# Designing a minibinder against a thioredoxin-like fold protein

The target was a thioredoxin-like fold domain-containing protein from Cyanophyceae.

Target sequence: MDTLNIEIIGLNTESRRLLENNVCTAVAKLGVPAKVNCNSDLGEINRRRLRCTPALIVNGQIICQGKILASKQIQSLLLESIG

Starting binder sequence: NNYAFIKKLLNIIRESVKEKLTEITAFVALMELLEEEEKKLSKSKRKKAKKYKKELRKKPSVKKLIEVFKELFKISKKDEEEIDKLANEFLKQQ

Computed backbone of the complex, before any changes:
């Protein structure tokens, strides 16, 4: 089973930390292998042409931008990325 | 007067100048900062922030967004001068 590559791009804020926690909770509940990385590099906003942050990226695909998704929403989106 | 907020604002502009980032990229980062810091504002100022954000999303502008920070937050004259210096340098690059 391939490890999910999950990136969270945004400033080092309480909102990004909440998103990070919700992602980690979702990964734990699904029981899937995943690497979760947070990145506050503005170059990533530029390179990926993001319009809002924080952004959630799974296996290179932008899943959402500018929203703090709940753990259950993230679980559903991660399952779609596997399947 | 929120010292941590001012450092973050200055760092975003400095990095934008250094890395020659687009105005849209700087705008996105500054908007995220505003979204986070507005939680500390009074109800009256949060209502103003909501209105200003709607206008900014329609027509993104780093110059206008910096003016919004100046109106909503207490920023020392010294910090305003440094913010303006860096913002002018950034906008000249565009």
């Amino acid at each position: 089973m391939d490890t999910l590559n999950i990136e969270i791009i945004g400033l080092n804020t309480e909102s990004r930390r909440l998103l990070e926690n919700n992602v980690c909770t979702a990964v734990a509940k699904l029981g899937v292998p995943a690497k979760v990385n947070c990145n506050s590099d503005l170059g990533e906003i530029n390179r990926r042409r993001l319009r809002c942050t924080p952004a959630l990226i799974v296996n290179g695909q932008i899943i959402c931008q500018g929203k703090i998704l709940a753990s259950k929403q993230i679980q559903s989106l991660l399952l779609e990325s596997i399947g | 007067n929120n010292y941590a907020f001012i450092k973050k604002l200055l760092n975003i502009i400095r990095e934008s100048v250094k890395e020659k980032l687009t105005e849209i990229t700087a705008f996105v980062a500054l908007m995220e900062l505003l979204e986070e810091e507005e939680k500390k504002l009074s109800k009256s100022k949060r209502k103003k922030a909501k209105k200003y954000k709607k206008e900014l999303r329609k027509k993104p502008s780093v110059k206008k967004l910096i003016e919004v920070f100046k109106e909503l937050f207490k920023i020392s004259k010294k910090d305003e001068e440094e913010i303006d210096k860096l913002a002018n340098e950034f906008l000249k690059q565009q």

All structures and binding effects here are model predictions, and experiments might show something different.

Mutant 1. V28I, in binder helix 2, was predicted to bind worse than the starting design, which remained the reference. Valine lay against target I45, R51, C52 and T53, and isoleucine kept the same neighbors, while binder A29 gained packing against target L42. The contacts alone did not explain the decline, although the site may have had little room for an extra carbon.

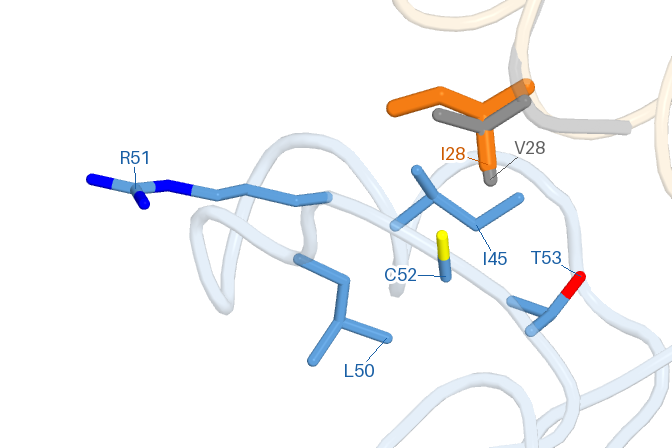
V28I beside target I45, R51, C52 and T53, with the old side chain gray, the new one orange and target residues blue. Throughout, dashed lines are the polar contacts of just the one model drawn; the text counts only contacts that most of the models share.

Mutant 2. A29G, in helix 2, ranked far worse than the reference. Alanine had only grazed target L11, L42 and I45, yet with glycine the binder could not be placed reliably on the target. Glycine removes a methyl group and makes the backbone more flexible, so it may have loosened the helix or left a gap beside these nonpolar residues.

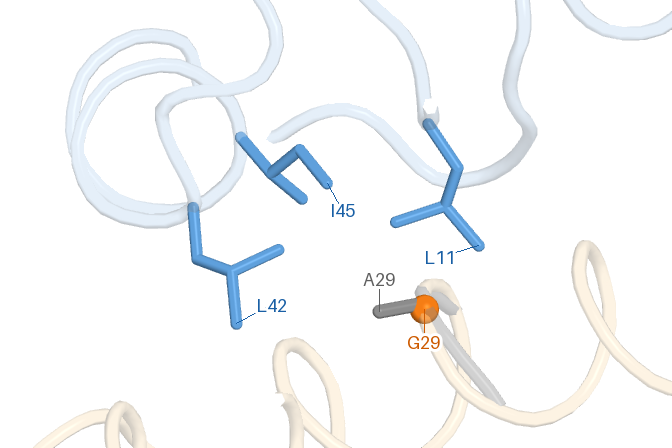
A29G laid onto the reference pose, with target L11, L42 and I45.

Mutant 3. The helix 2 swap E32N was expected to reduce affinity sharply. Glutamate had rested against target G10, L11, T53 and P54, forming hydrogen bonds to T53 and the backbone of L11. The mutant had no dependable bound structure. Asparagine is shorter and uncharged, and probably could not bridge the same partners.

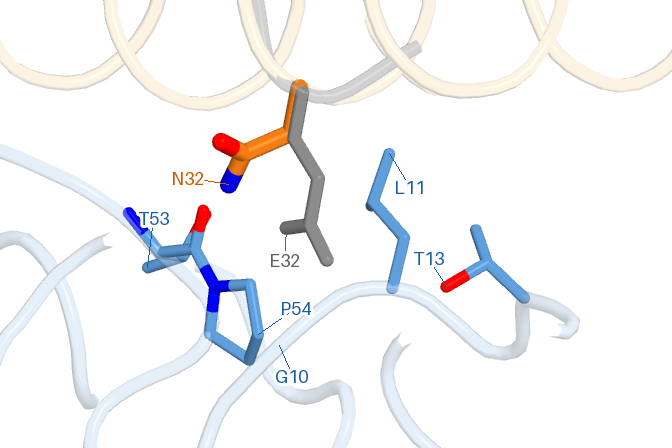
E32N superimposed on the reference pose, near target G10, L11, T13, T53 and P54.

Mutant 4. With I24M, in helix 2, the design was predicted to bind better, and it became the reference. Isoleucine and methionine both made only glancing contact with target R51, so the interface offered no clear explanation. Methionine is unbranched and generally suits a helix better, which may have helped.

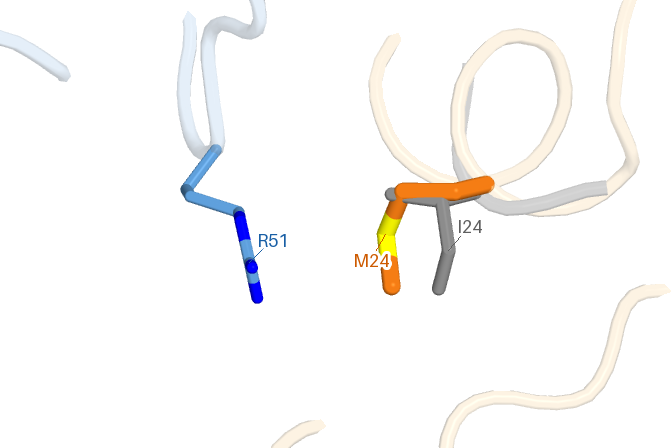
I24M next to target R51.

Mutant 5. A29L/E36L, both in helix 2, ranked far worse than the new reference. Binder A29 had packed against target L42, while binder E36 had touched target T13 and hydrogen-bonded to S15 and the backbones of E14 and S15. No convincing complex emerged for the mutant. Crowding at position 29 and lost polar contacts at position 36 were both plausible causes, and the pair could not separate them.

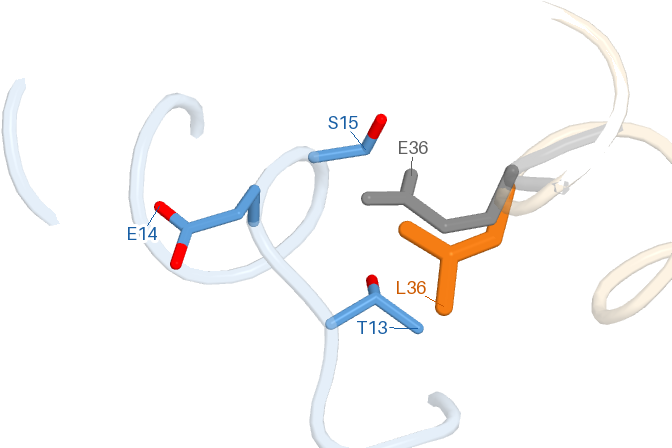
E36L laid onto the reference pose, with target T13, E14 and S15.

Mutant 6. T25I, in helix 2, was predicted to bind much worse. Threonine had sat against target I45 and N46 and formed a hydrogen bond to N46, whereas the mutant's placement was uncertain. Isoleucine keeps the branched shape but trades the hydroxyl for a larger, nonpolar group, suggesting that the hydrogen bond, the small size or both mattered.

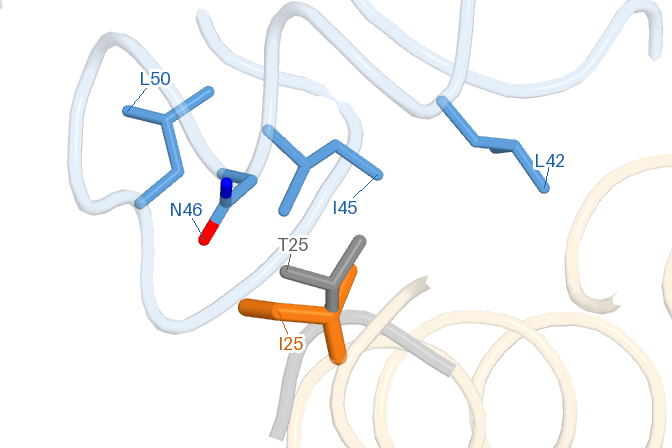
T25I among target L42, I45, N46 and L50.

Mutant 7. A large reduction in affinity was expected from V28F, in helix 2. Valine's packing against target I45, R51, C52 and T53 gave way to a complex too uncertain to interpret. Together with the milder decline for isoleucine, this suggested a snug site where the penalty grew with side-chain size.

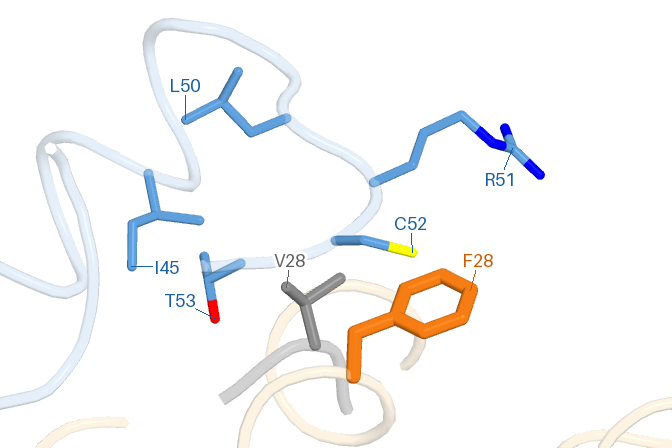
V28F with target I45, L50, R51, C52 and T53.

Mutant 8. The helix 2 pair L33M/E36M ranked far worse. Binder L33 had only brushed target L11, while binder E36 had contacted target T13, E14 and S15. The mutant found no well-defined binding position. Methionine is a poor substitute for glutamate as a hydrogen-bond acceptor, which may have contributed, but neither swap was tested alone.

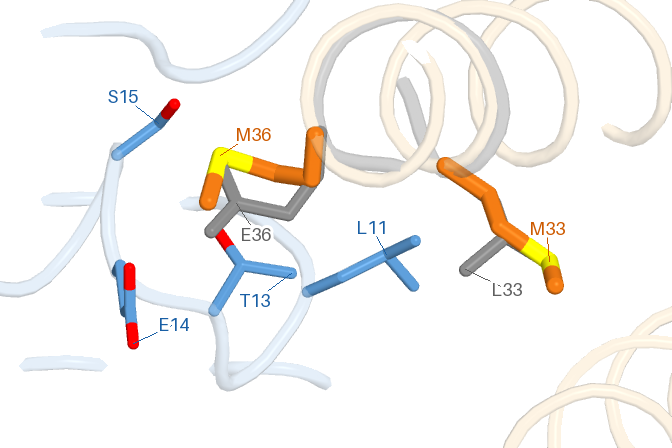
L33M/E36M near target L11, T13, E14 and S15.

Mutant 9. E36V, alone in helix 2, was predicted to bind worse. Glutamate's packing against target T13 and hydrogen bonds to E14 and S15 disappeared, and valine made no lasting contact in their place. Binder E32 also lost its contact with target P54. A short, branched, nonpolar side chain seemed poorly matched to this polar stretch of the target.

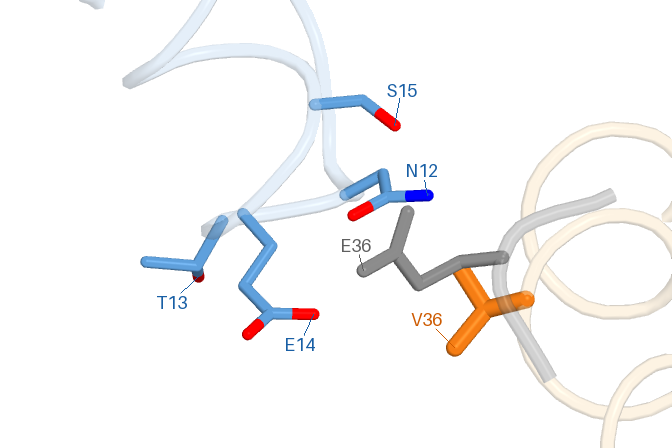
E36V beside target N12, T13, E14 and S15.

Mutant 10. E15L/V28I, in helices 1 and 2 respectively, was expected to reduce affinity greatly. Binder E15 had leaned on target L42 near the similarly charged D41, and binder V28 had occupied its site by target I45 and R51 to T53. No reliable pose remained, despite the removal of a possible charge repulsion. Since V28I alone had cost less in the starting design, E15L probably added to the damage.

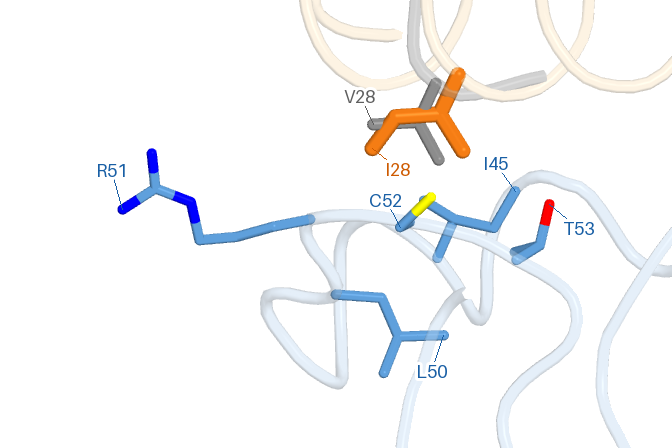
V28I with target I45, L50, R51, C52 and T53.

Mutant 11. F5M/E36S ranked about the same as the reference and was not carried forward. Position 5, in helix 1, had no persistent target contact with either residue. In helix 2, serine kept the packing against target T13 but lost glutamate's hydrogen bonds, and binder K39 lost its bond to target S15. Unless F5M compensated, those bonds appeared dispensable when a small polar residue occupied position 36.

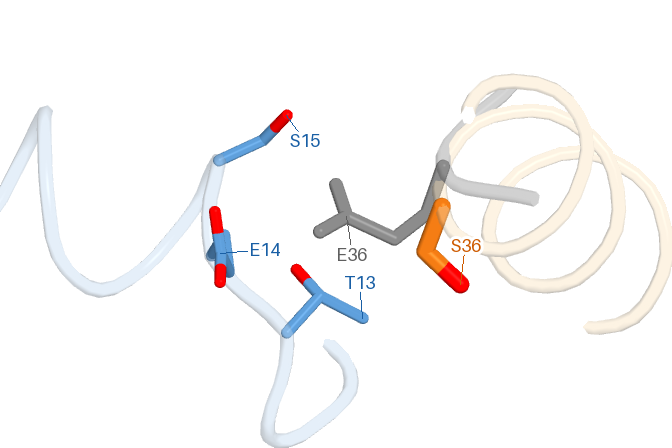
E36S alongside target T13, E14 and S15.

Mutant 12. The helix 1 swap I12L was predicted to bind worse. Both isomers packed against target L11 and L42, but in the mutant, binder T25 lost its packing and hydrogen bond with target N46. Moving the side-chain branch may have shifted how the binder sat, disturbing a contact on another helix.

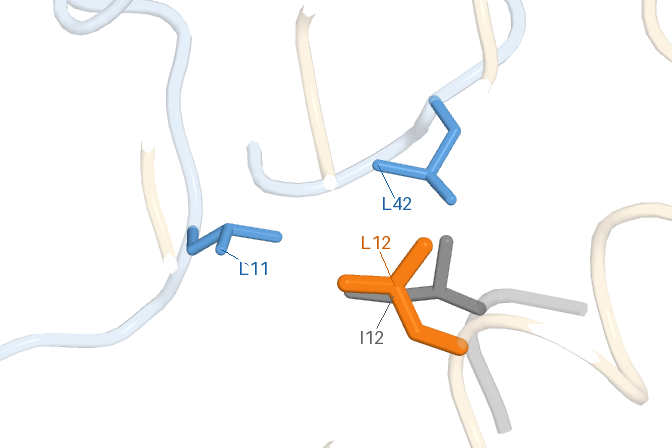
I12L against target L11 and L42.

Mutant 13. A29S, in helix 2, ranked far worse. Alanine had touched target L42, and with serine no trustworthy arrangement of the complex was found. Serine adds little bulk, but its hydroxyl may have been costly to bury against a leucine. Like glycine, it also favors a helix less than alanine does.

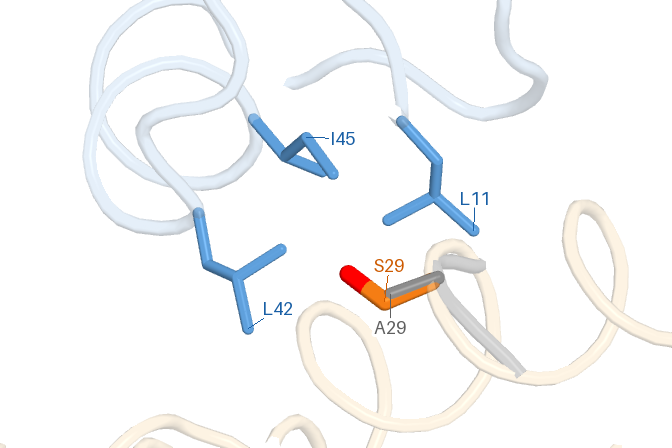
A29S overlaid on the reference pose, with target L11, L42 and I45.

Mutant 14. Much worse binding was predicted for L33Q/E36M, in helix 2. The reference had light contact between binder L33 and target L11, plus hydrogen bonds from binder E36 to target E14 and S15. The mutant could not be positioned with confidence. It shared both E36M and the loss of L33 with mutant 8, so either change could have been responsible.

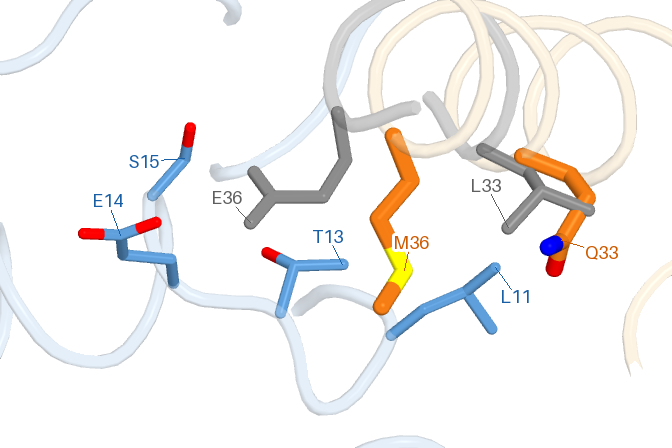
L33Q/E36M near target L11, T13, E14 and S15.

Mutant 15. L9V, in helix 1, was expected to enhance affinity, and it joined I24M in the reference. Neither leucine nor valine made sustained contact with the target, so the contacts did not account for the gain. An adjustment of packing within the binder was one possibility.

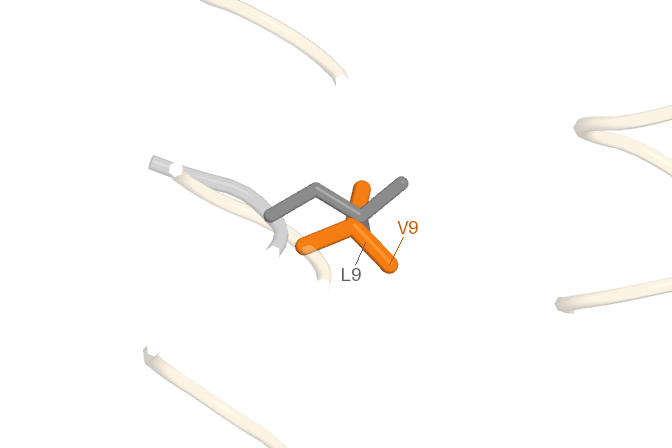
L9V, with no target residue close enough to be drawn.

Mutant 16. K53R/E80I ranked better, and both swaps were carried into the reference. These binder positions, in helices 3 and 5, had no stable target contact before or after. Elsewhere, binder E32 gained packing and a hydrogen bond with target T13, and binder K39 gained a salt bridge to target E14. Meanwhile, binder M24 lost its packing against target R51, and binder E36 lost its packing against target E14 and its hydrogen bond to S15. The benefit was presumably indirect and could not be assigned to either swap.

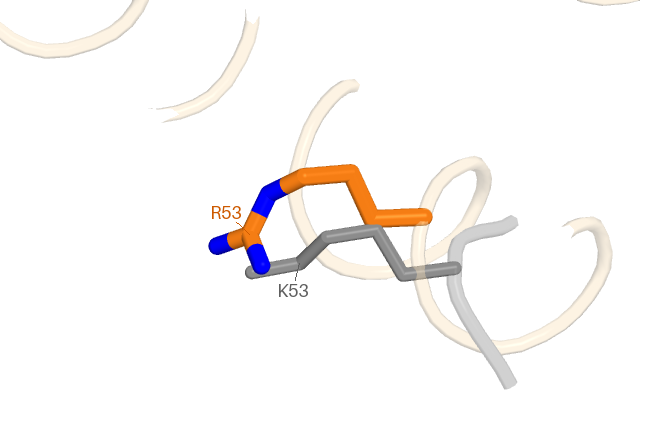
K53R, with no target residue near enough to appear.

Mutant 17. A29F, in helix 2, was predicted to bind far worse than the updated reference. Alanine had lightly touched target L11 and L42, and phenylalanine left the binding mode unresolved. The ring probably did not fit, a reminder that light contact need not mean spare room.

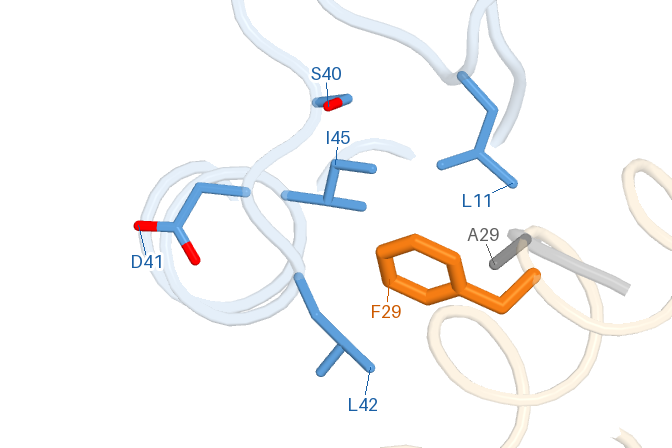
A29F among target L11, S40, D41, L42 and I45.

Mutant 18. T25Y, in helix 2, was expected to reduce affinity severely. Threonine had nestled against target L42, I45 and N46 with a hydrogen bond to N46, while the mutant gave no credible pose. Tyrosine also has a hydroxyl, but carries it at the far end of a large ring. As with isoleucine, extra bulk or loss of a well-placed hydroxyl could have explained the result.

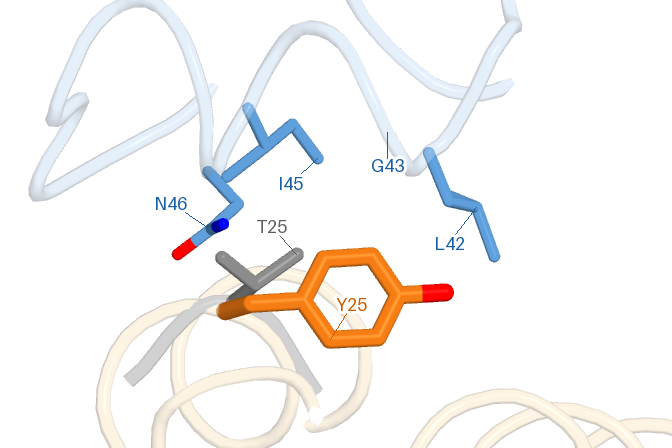
T25Y beside target L42, G43, I45 and N46.

Mutant 19. E15D/E36A ranked worse, leaving the reference unchanged. In helix 1, the shorter aspartate was no longer close to the negative charge of target D41, but it only skimmed L42, where glutamate had packed. In helix 2, alanine kept contact with target T13 and shed both the like-charge pairing with E14 and the hydrogen bond to its backbone. Binder E32 also lost its bond to target T13. These losses may have outweighed any relief from repulsion, though neither swap was isolated.

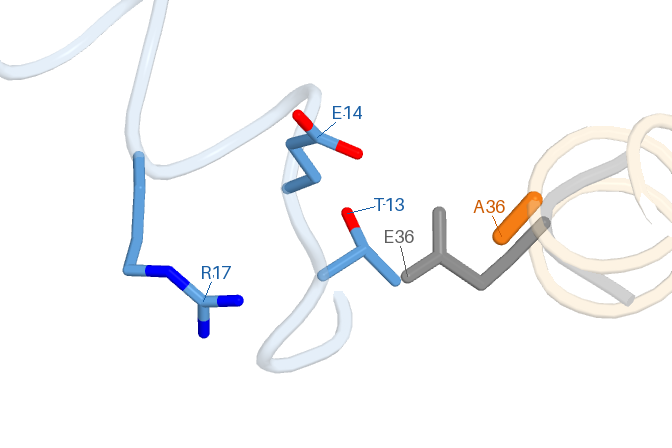
E36A with target T13, E14 and R17.

The best design overall was mutant 16, which carried L9V/I24M/K53R/E80I. It was predicted to bind far better than the starting design, and its interface was modelled with confidence.

Final binder sequence: NNYAFIKKVLNIIRESVKEKLTEMTAFVALMELLEEEEKKLSKSKRKKAKKYRKELRKKPSVKKLIEVFKELFKISKKDIEEIDKLANEFLKQQ

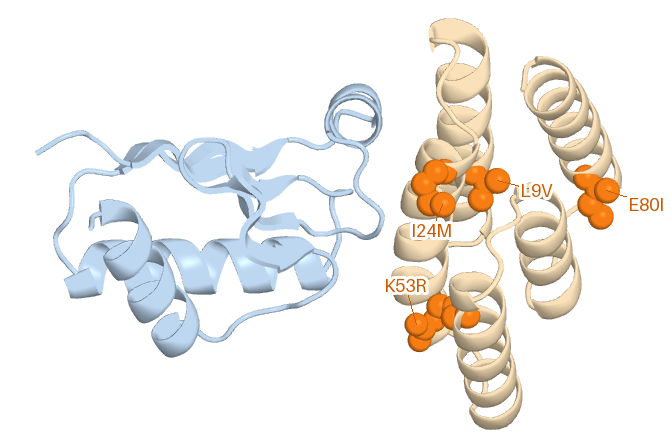
The whole final complex, with the target pale blue, the binder pale orange and side chains that differ from the start as orange spheres.

The predictions favored a binder that presented compact side chains from helix 2 to the target surface around L11, L42 and I45. Binder position 25 did best as threonine, which combined packing with a hydrogen bond to target N46. Position 28 preferred valine to larger nonpolar residues against target I45 and R51 to T53, and position 29 preferred alanine to smaller, more polar or bulkier replacements. Binder I12, E15 and L21 added packing around target L42, with isoleucine favored over leucine at position 12. Binder T22 also hydrogen-bonded to target N46, though neither it nor L21 was varied.

On the polar side, the predictions favored a long hydrogen-bond acceptor at binder position 32, where glutamate reached target T13, T53 and the backbone of L11. Position 36 appeared to suit a polar residue, either glutamate or, alongside F5M, serine, and every mutant with a nonpolar residue there ranked worse, although most carried a second swap. Binder K39 supplied a positive partner for target E14.

The changes to avoid, by these predictions, were added bulk at binder positions 25, 28 and 29, glycine or serine at 29, a shorter neutral residue at 32 and a nonpolar one at 36. The predicted gains all came from keeping the central contact residues and changing positions at the edge of the interface or away from it.